A glutamate, set on a loop just after a tyrosine and a proline, is the most distinctive residue of this site on the target, a copper-binding protein. The binder was an antibody Fv, with heavy (HC) and light (LC) chains each numbered sequentially.

Target sequence: MLRSAGLGLAGAVAGCSGSSNGDGSGGETSGDGWAGGTNVAMTDSLKFEPETLTVNVGDTVTWKTVDSVAHSVTAYEEKLPDGAAYFASGGFDSESAARGAYPEGSVGADETYSHTFETAGEFPYFCIPHESGMRGTIVVE

Starting design: VH: QVQLQESGPGLVKPSQTLSLTCSFSGFSIATDPRSKGWIRQPSGKGLEWLAYISYRGKANYNPSLKSRLTISKDTSKNQVSLKITSVTAADTAVYFCARLDIIYFDYWGQGTLVTVSS VL: DIQMTQSTSSLSASVGDRVTITCRASQRIKNELAWYQQKPGKAVKLLIYYADDLESGVPSRFSGSGSGTDYTLTISSLQQEDFATYFCQQSLTRPFTFGQGTKLEIK

Predicted complex (target, then binder):
Amino acid sequence: MLRSAGLGLAGAVAGCSGSSNGDGSGGETSGDGWAGGTNVAMTDSLKFEPETLTVNVGDTVTWKTVDSVAHSVTAYEEKLPDGAAYFASGGFDSESAARGAYPEGSVGADETYSHTFETAGEFPYFCIPHESGMRGTIVVE
Amino acid sequence: QVQLQESGPGLVKPSQTLSLTCSFSGFSIATDPRSKGWIRQPSGKGLEWLAYISYRGKANYNPSLKSRLTISKDTSKNQVSLKITSVTAADTAVYFCARLDIIYFDYWGQGTLVTVSS
Amino acid sequence: DIQMTQSTSSLSASVGDRVTITCRASQRIKNELAWYQQKPGKAVKLLIYYADDLESGVPSRFSGSGSGTDYTLTISSLQQEDFATYFCQQSLTRPFTFGQGTKLEIK
């Protein structure tokens, strides 16, 4: 089944990627075929693709390292909507814990990380080793 | 002041298990979230990364040596250990422990020479 | 695995000289490169990380530069204590890999 991060807050979490490896048919992609729907590609260009992704409350976003460079998904804790669950690849409960423990939580080639968004708002996040140029936002409606 | 100190057997016979210990001072590995690792330098050769162990105890190994390596930590002793099984003369090296700050090693020990010889 | 090559194994210079040491990666490494100093009997010292960021406590005569596959460590005015071996290390992918080292000898 699903490879969700260990988030106890969503209650219904056992999330996983979409119905397939995410690049079957349908909408626009902004990465190496993974991006689309509720999927974000993490690339050797050190980018989240798409950089901004809009989803609905209750949607699960799946990040995948689509090339060879490992990345992380780490929320900016002080910028999250009030009451929102924190998220970081590796299952950390705070930004400081995620940063300090890196490379724990790295998402290696062909691996994924998922988070289910139960709170509306804007969720800025970054990759720890690549923070200066690798940032993204999930907009939850 | 942060210091790392390796301790090892000096001499190990072929086919035996090499055991190394890194002792930390100036901080506690029970509270420091950075990974701790091992690098070696065979005589006349460059540095080779062996392993690191995360704060939560997850081990990461160089794939070329993974089947022979075990890294562990003992927070009560403020130590990290490395074992290498089935050693040969190719395992003769100076062994360093180091602290991994995100993706770079910010503090190293002075190294300990281990010779594998019958 | 990403190979790191330091084409010069040994380099002689005098105190006060400007010294450059080069490192080449087998593929682009996106500035994920560190420089280390190794002296006999001493702990290895991190000098430069992220290709050009100076580690705290390292003298400002040390600097890093480069991009893509080609990186350089520069010592602007060599001092007696700079006699050492210098290694580059890539951290873009595991396994982490090091150059073979460049031994800097003082004439």
């Amino acid at each position: 089944m699903l490879r969700s991060a260990g988030l106890g807050l969503a209650g219904a979490v056992a999330g996983c990627s979409g119905s397939s490896n995410g690049d079957g048919s349908g909408g626009e992609t902004s990465g190496d075929g993974w991006a689309g729907g509720t999927n974000v590609a993490m690339t050797d260009s050190l980018k989240f693709e798409p950089e901004t992704l809009t989803v609905n409350v209750g949607d699960t976003v799946t990040w995948k390292t689509v090339d060879s460079v490992a990345h992380s998904v780490t929320a900016y804790e002080e910028k999250l909507p009030d009451g929102a669950a924190y998220f970081a690849s590796g299952g950390f409960d705070s930004e400081s814990a995620a940063r300090g423990a890196y490379p724990e939580g790295s998402v290696g080639a062909d691996e994924t990380y998922s988070h289910t968004f139960e709170t509306a708002g804007e969720f800025p996040y970054f990759c720890i080793p690549h923070e200066s140029g690798m940032r993204g936002t999930i907009v939850v409606e | 002041q942060v210091q790392l100190q390796e301790s090892g057997p000096g001499l190990v016979k072929p086919s035996q298990t090499l055991s190394l210990t890194c002792s930390f001072s100036g901080f506690s590995i029970a509270t420091d979230p950075r990974s701790k690792g091992w690098i070696r330098q065979p005589s006349g050769k460059g540095l080779e990364w062996l392993a690191y162990i995360s704060y939560r105890g997850k081990a990461n190994y160089n794939p070329s040596l993974k089947s022979r390596l075990t890294i562990s930590k003992d927070t009560s002793k403020n130590q990290v250990s490395l074992k290498i099984t089935s050693v040969t003369a190719a395992d003769t090296a100076v062994y360093f422990c180091a602290r991994l700050d995100i993706i770079y090693f910010d503090y190293w020990g002075q190294g300990t020479l281990v010779t594998v010889s019958s | 695995d990403i190979q790191m090559t330091q084409s010069t194994s040994s380099l002689s210079a005098s105190v006060g000289d400007r010294v450059t040491i080069t490192c080449r990666a087998s593929q682009r490494i996106k500035n994920e490169l560190a420089w280390y100093q190794q002296k006999p009997g001493k702990a290895v010292k991190l000098l430069i990380y992220y290709a050009d960021d100076l580690e705290s406590g390292v003298p400002s005569r040390f600097s890093g530069s480069g991009s893509g596959t080609d990186y350089t460590l520069t010592i602007s005015s060599l001092q007696q204590e700079d006699f050492a071996t210098y290694f580059c290390q890539q951290s873009l992918t595991r396994p982490f890999t090091f150059g073979q080292g460049t031994k800097l000898e003082i004439k």

Every structure and outcome here was computed, and nothing was measured in a lab.

In the starting model, HC S54 and R56 met that glutamate, target E104, while HC Y52 and L100 lay against target P103. HC P33 covered target G100 and A101, and HC I102 and I103 rested on a hydrophobic patch around target Y102 and P129. The LC reached target L46, V69, P129 and H130.

## Mutant 1: an isoleucine in CDR-L3

LC T93->I gave a large predicted gain and was carried forward. The threonine had grazed target S68 and V69, whereas the isoleucine made no lasting contact. The edit traded a hydroxyl for more hydrocarbon, but the contacts did not explain the gain.

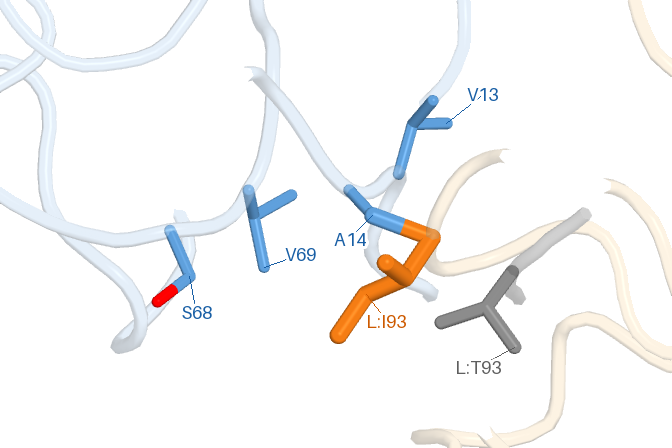
LC T93->I near target S68 and V69, with the old side chain in gray, the new one in orange and the target in blue. Only one of the repeated predictions is pictured each time, with dashes for its possible hydrogen bonds; some don't hold up in repeat predictions, and the text doesn't count them.

## Mutant 2: three loops at once

HC D101->Q, LC N31->L and LC L92->M were together predicted to be very damaging. HC D101 had formed a salt bridge with target R3, and the neutral glutamine lost touch with it. LC position 31 stayed off the target, and the methionine met target V69 as the leucine had. The binder also shifted, and no single edit could be blamed.

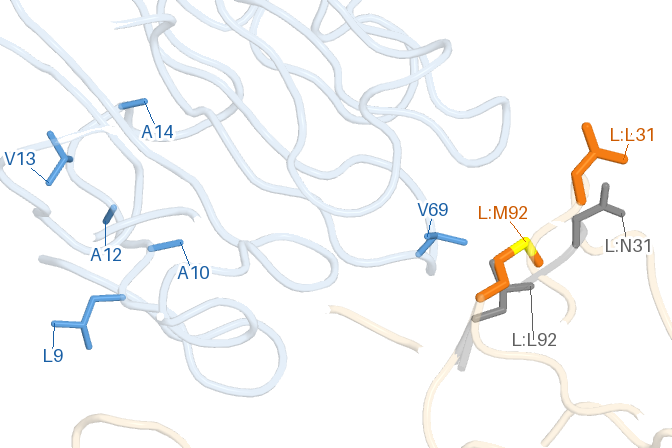
LC L92->M and N31->L, shown with target L9, V13 and V69.

## Mutant 3: rearranging charges

A large predicted loss followed HC D101->G with LC K30->L, I93->T and R94->E. Beforehand, HC D101 had paired with target R3, LC K30 had leaned on target L46, and LC R94 had brushed target A70 and S106. The mutant could not be placed reliably, so its contacts were unknown. Undoing the first edit probably contributed, though three charges changed as well.

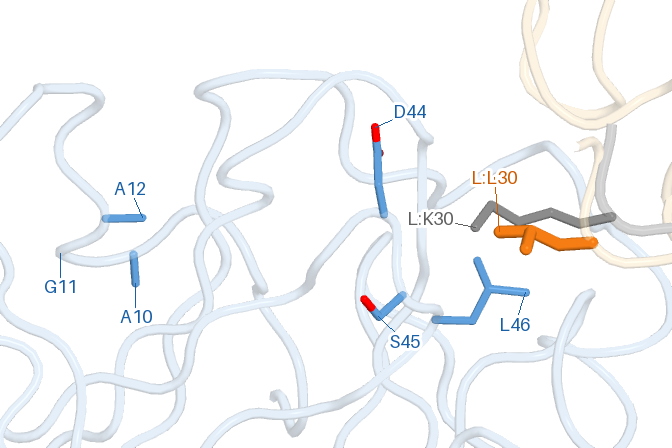
LC K30->L beside target D44, S45 and L46.

## Mutant 4: charges in CDR-H2 and CDR-H3

Pairing HC S54->R with HC I102->E was predicted to be severely damaging. The serine had hydrogen-bonded to target E104, and the isoleucine had nestled against target Y102, I128 and P129. No trustworthy arrangement emerged for the mutant. Burying a carboxylate against that hydrophobic patch may have been costly, and arginine may have been too long for the serine's place.

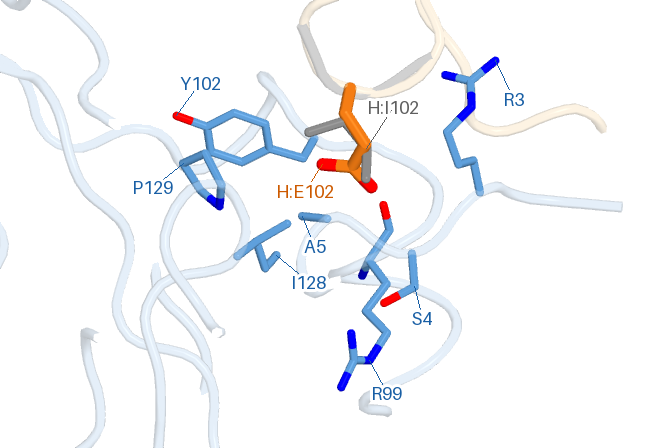
HC I102->E laid onto the earlier design's pose, near target Y102, I128 and P129.

## Mutant 5: loops and framework

HC R56->V, combined with LC K30->M, Y49->D and I93->V, brought a large predicted loss. HC R56 had hydrogen-bonded to the backbone of target G90, lain against target F92 and formed a salt bridge with target E104. Valine has neither the reach nor the charge for that role. LC K30 and the framework residue LC Y49 had also touched the target, at L46 and R3 respectively, and with the mutant's placement uncertain, the causes could not be separated.

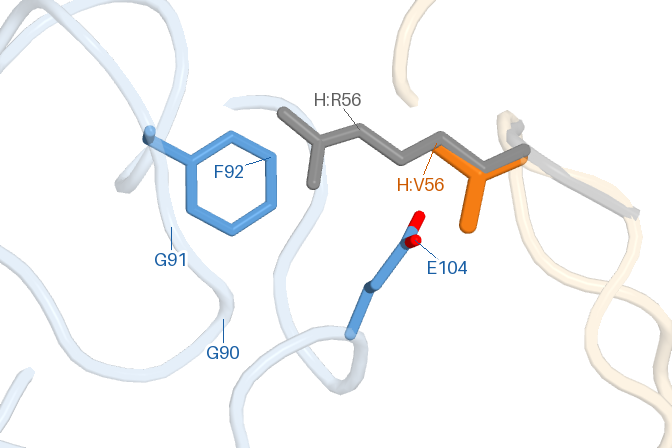
HC R56->V overlaid on the earlier pose, with target G90, F92 and E104.

## Mutant 6: a pair in CDR-H2

HC Y52->L and HC R56->H were predicted to be highly damaging as a pair. The tyrosine had rested on target P103, a favorable kind of contact between an aromatic ring and a proline. Histidine is shorter than arginine and mostly neutral, so it was probably a poor partner for target E104. There was no dependable model of the new complex to check either idea against.

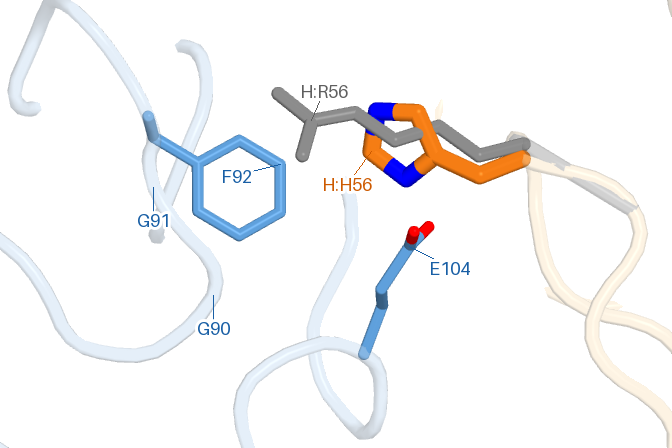
HC R56->H placed on the earlier pose, next to target G90, F92 and E104.

## Mutant 7: one edit on each chain

For HC R56->L with LC E32->N, the result was a large predicted loss. Leucine could not supply the arginine's polar bonds to target G90 and E104, and the LC edit altered a hydrogen-bond partner of target H130. The binder again had no clear placement. Replacing HC R56 was the common thread with the previous two mutants, which made it the likelier cause.

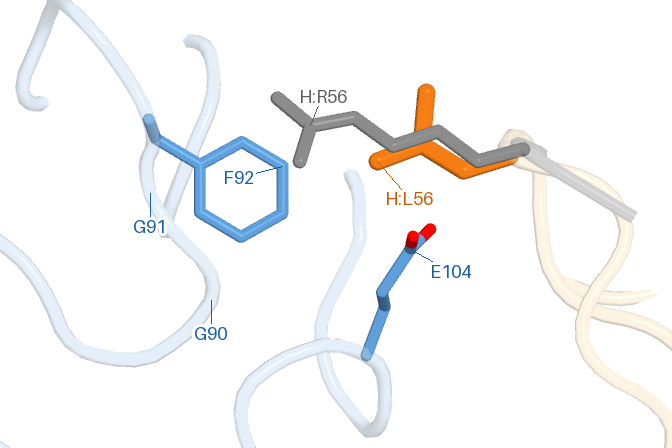
HC R56->L superimposed on the earlier pose, among target G90, F92 and E104.

## Mutant 8: the CDR-H1 proline

On its own, HC P33->V was predicted to be strongly damaging. Valine still touched target G100 and A101, as the proline had, but the binder moved on the target. Proline restricts the backbone, so its value may have lain in holding the loop in shape against this short helical stretch.

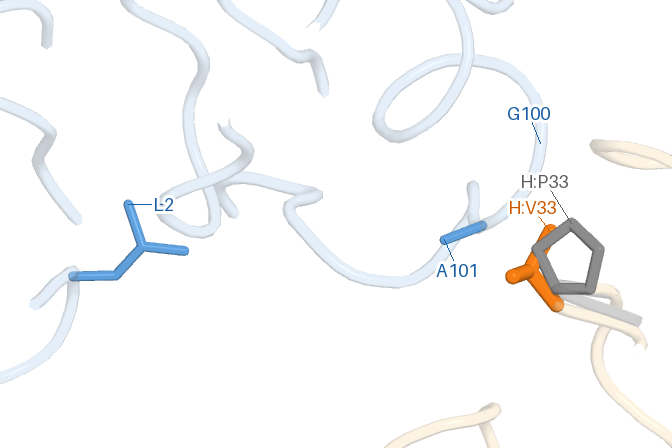
HC P33->V with target G100 and A101.

## Mutant 9: two ring side chains

HC Y55->F and LC K30->H produced a predicted gain, and both joined the best design so far. The phenylalanine only skimmed target E104, like the tyrosine before it, and the histidine took over the lysine's contact with target L46 as the binder shifted. A mostly neutral ring may suit a leucine better than a charged chain does, but neither edit was tested alone.

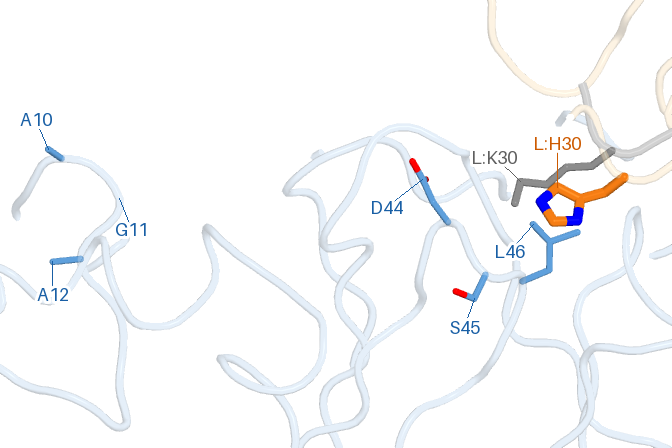
LC K30->H next to target D44, S45 and L46.

## Mutant 10: four HC positions

The combination of HC S35->Y, Y52->W, S54->L and R56->N was predicted to be very damaging. HC S35 had lightly touched target P103 and HC Y52 had lain against it, while HC S54 and R56 had met target E104. The mutant's position was unresolved. Three larger side chains may have crowded this target loop, and asparagine could not preserve the salt bridge.

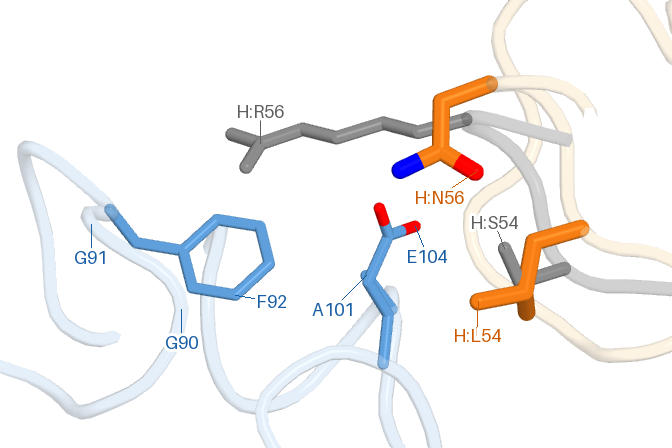
HC R56->N and S54->L laid onto the earlier pose, with target G90, F92 and E104.

## Mutant 11: a threonine and two aromatics

HC A59->T, HC Y104->F and LC F96->W were predicted to be advantageous, and all three were kept. None of these positions held a steady contact with the target before or after, so the contacts offered no explanation. An effect on packing within the Fv was one possibility.

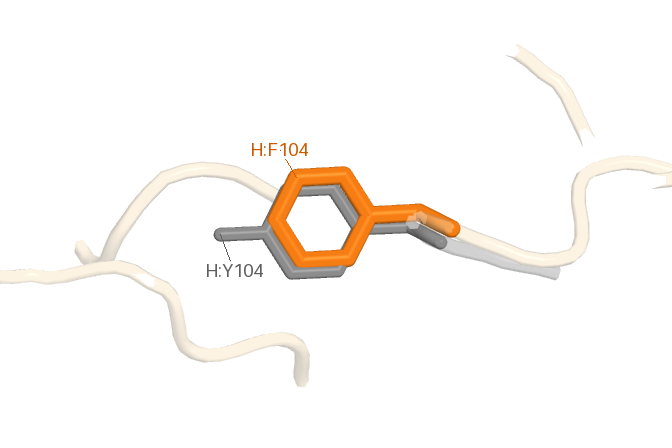
HC Y104->F, with no target residue close enough to be drawn.

## Mutant 12: a lysine and a methionine

HC F55->K with HC I102->M was predicted to be tolerated, leaving the design about level, and neither edit was kept. Lysine remained at the fringe of target E104, and methionine covered target Y102, I128 and P129 as isoleucine had. Elsewhere, LC I93 picked up target S68 while HC I103 let go of target P129. The hydrophobic patch seemed able to accept another nonpolar side chain of similar size.

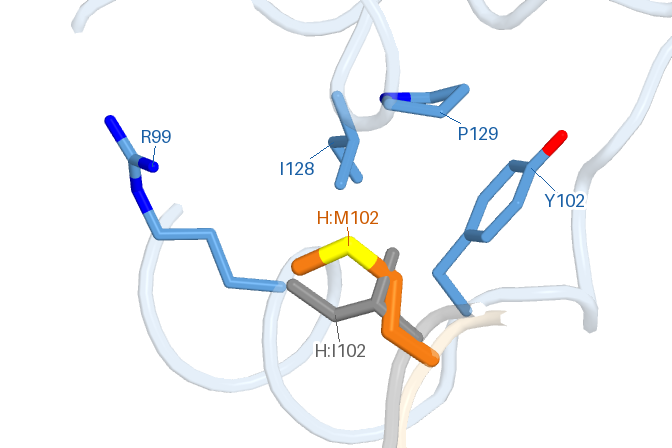
HC I102->M among target Y102, I128 and P129.

## Mutant 13: one edit per HC loop

Together, HC R34->K, S54->N and L100->H led to a large predicted loss. In the best design so far, HC R34 had brushed target G100, HC S54 had hydrogen-bonded to target E104, and HC L100 had sat against target P103. The new complex was too uncertain to read. A more polar neighbor for the proline or a bulkier partner for the glutamate could each have been responsible.

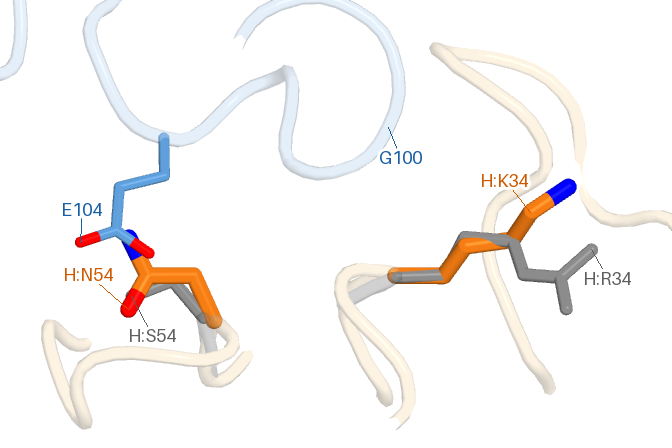
HC S54->N and R34->K overlaid on the earlier pose, near target G100 and E104.

## Mutant 14: a charge reversal

HC R56->E alone was predicted to be severely damaging. The hydrogen bond to target G90, the contact with target F92 and the salt bridge with target E104 all disappeared. The new glutamate still lay against target E104, putting like charges side by side. This mutant isolated HC position 56, and since every mutant with another residue there had also fared badly, repulsion probably added to the cost of losing the arginine's bonds.

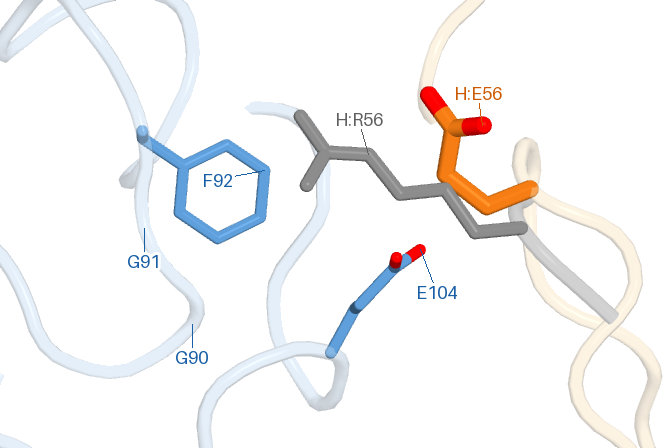
HC R56->E with target G90, F92 and E104.

## Mutant 15: one hydroxyl off, one on

HC Y52->F and LC I93->T came out as a predicted loss. Phenylalanine kept the contact with target P103, and threonine touched target V69, as LC I93 by now did too. The binder shifted, however, and HC P33 slipped off target A101. The result agreed with the first mutant's preference for isoleucine, although the missing tyrosine hydroxyl may also have mattered.

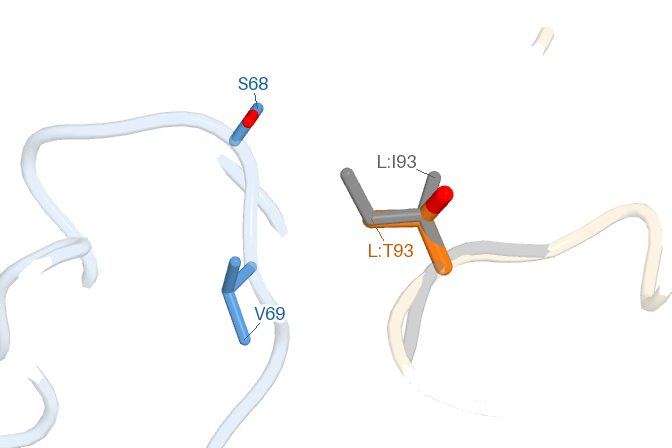
LC I93->T near target S68 and V69, with the old binder laid onto the new pose.

## Mutant 16: revisiting edited positions

HC F55->H, LC H30->M and LC I93->P were predicted to be damaging. HC position 55 still only grazed target E104, and methionine maintained the contact with target L46. The clearest change was that proline scarcely reached target V69, where isoleucine had rested. That looser fit, or proline's constraint on the loop, may have contributed.

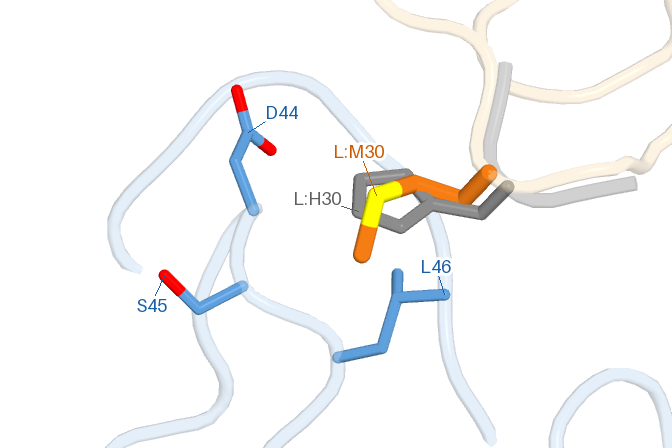
LC H30->M beside target D44, S45 and L46.

## Mutant 17: new charges and smaller side chains

HC G57->D and D101->K, together with LC E32->A and S91->G, yielded a predicted gain and were carried forward. Only LC E32 had been in steady contact with the target, since HC D101 no longer paired with target R3. Alanine gave up the hydrogen bond to target H130, none of the new residues made a lasting contact, and HC I103 lost target Y102. The contacts did not account for the gain, but that hydrogen bond appeared dispensable in this setting.

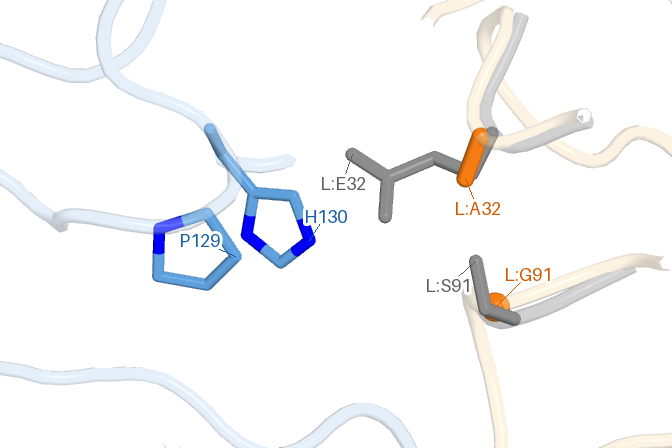
LC E32->A and S91->G, shown with target P129 and H130.

## The resulting design

Mutant 17 was the best overall, with a confidently modelled interface and a large predicted gain over the start. It carried HC Y55->F, G57->D, A59->T, D101->K and Y104->F, plus LC K30->H, E32->A, S91->G, T93->I and F96->W.

Final design: VH: QVQLQESGPGLVKPSQTLSLTCSFSGFSIATDPRSKGWIRQPSGKGLEWLAYISFRDKTNYNPSLKSRLTISKDTSKNQVSLKITSVTAADTAVYFCARLKIIFFDYWGQGTLVTVSS VL: DIQMTQSTSSLSASVGDRVTITCRASQRIHNALAWYQQKPGKAVKLLIYYADDLESGVPSRFSGSGSGTDYTLTISSLQQEDFATYFCQQGLIRPWTFGQGTKLEIK

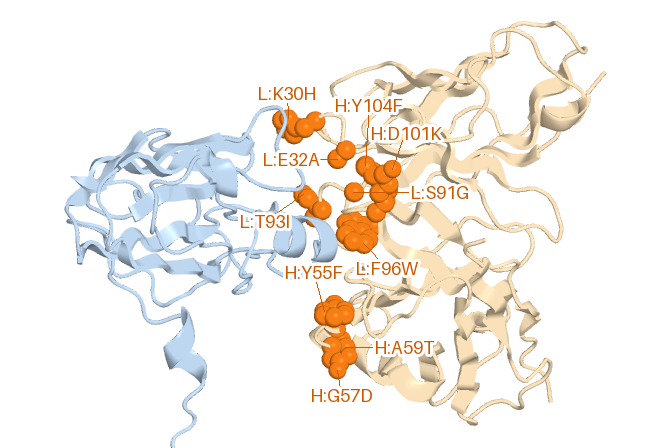
The whole final complex, with the target in pale blue, the binder in pale orange and the side chains that differ from the start as orange spheres.

## What this target wants

The predictions favored arginine at HC 56, which spanned target G90, F92 and E104, and proline at HC 33 against target G100 and A101. Single edits supported both, as well as isoleucine over threonine at LC 93, which ended up against target V69.

Evidence from combined edits was less direct. It favored a small hydrogen-bonding residue at HC 54 for target E104, tyrosine at HC 52 and leucine at HC 100 around target P103, and a nonpolar isoleucine or methionine at HC 102 for target Y102 and P129. The favored design also set LC H30 on target L46, LC L92 on target V69, and HC I103 and LC Y50 on target P129.

The predictions argued against replacing HC R56 or P33 and, more tentatively, against putting charge on the hydrophobic patch or extra bulk around target P103 and E104. They favored keeping that HC core intact and making changes at the rim of the interface or outside it.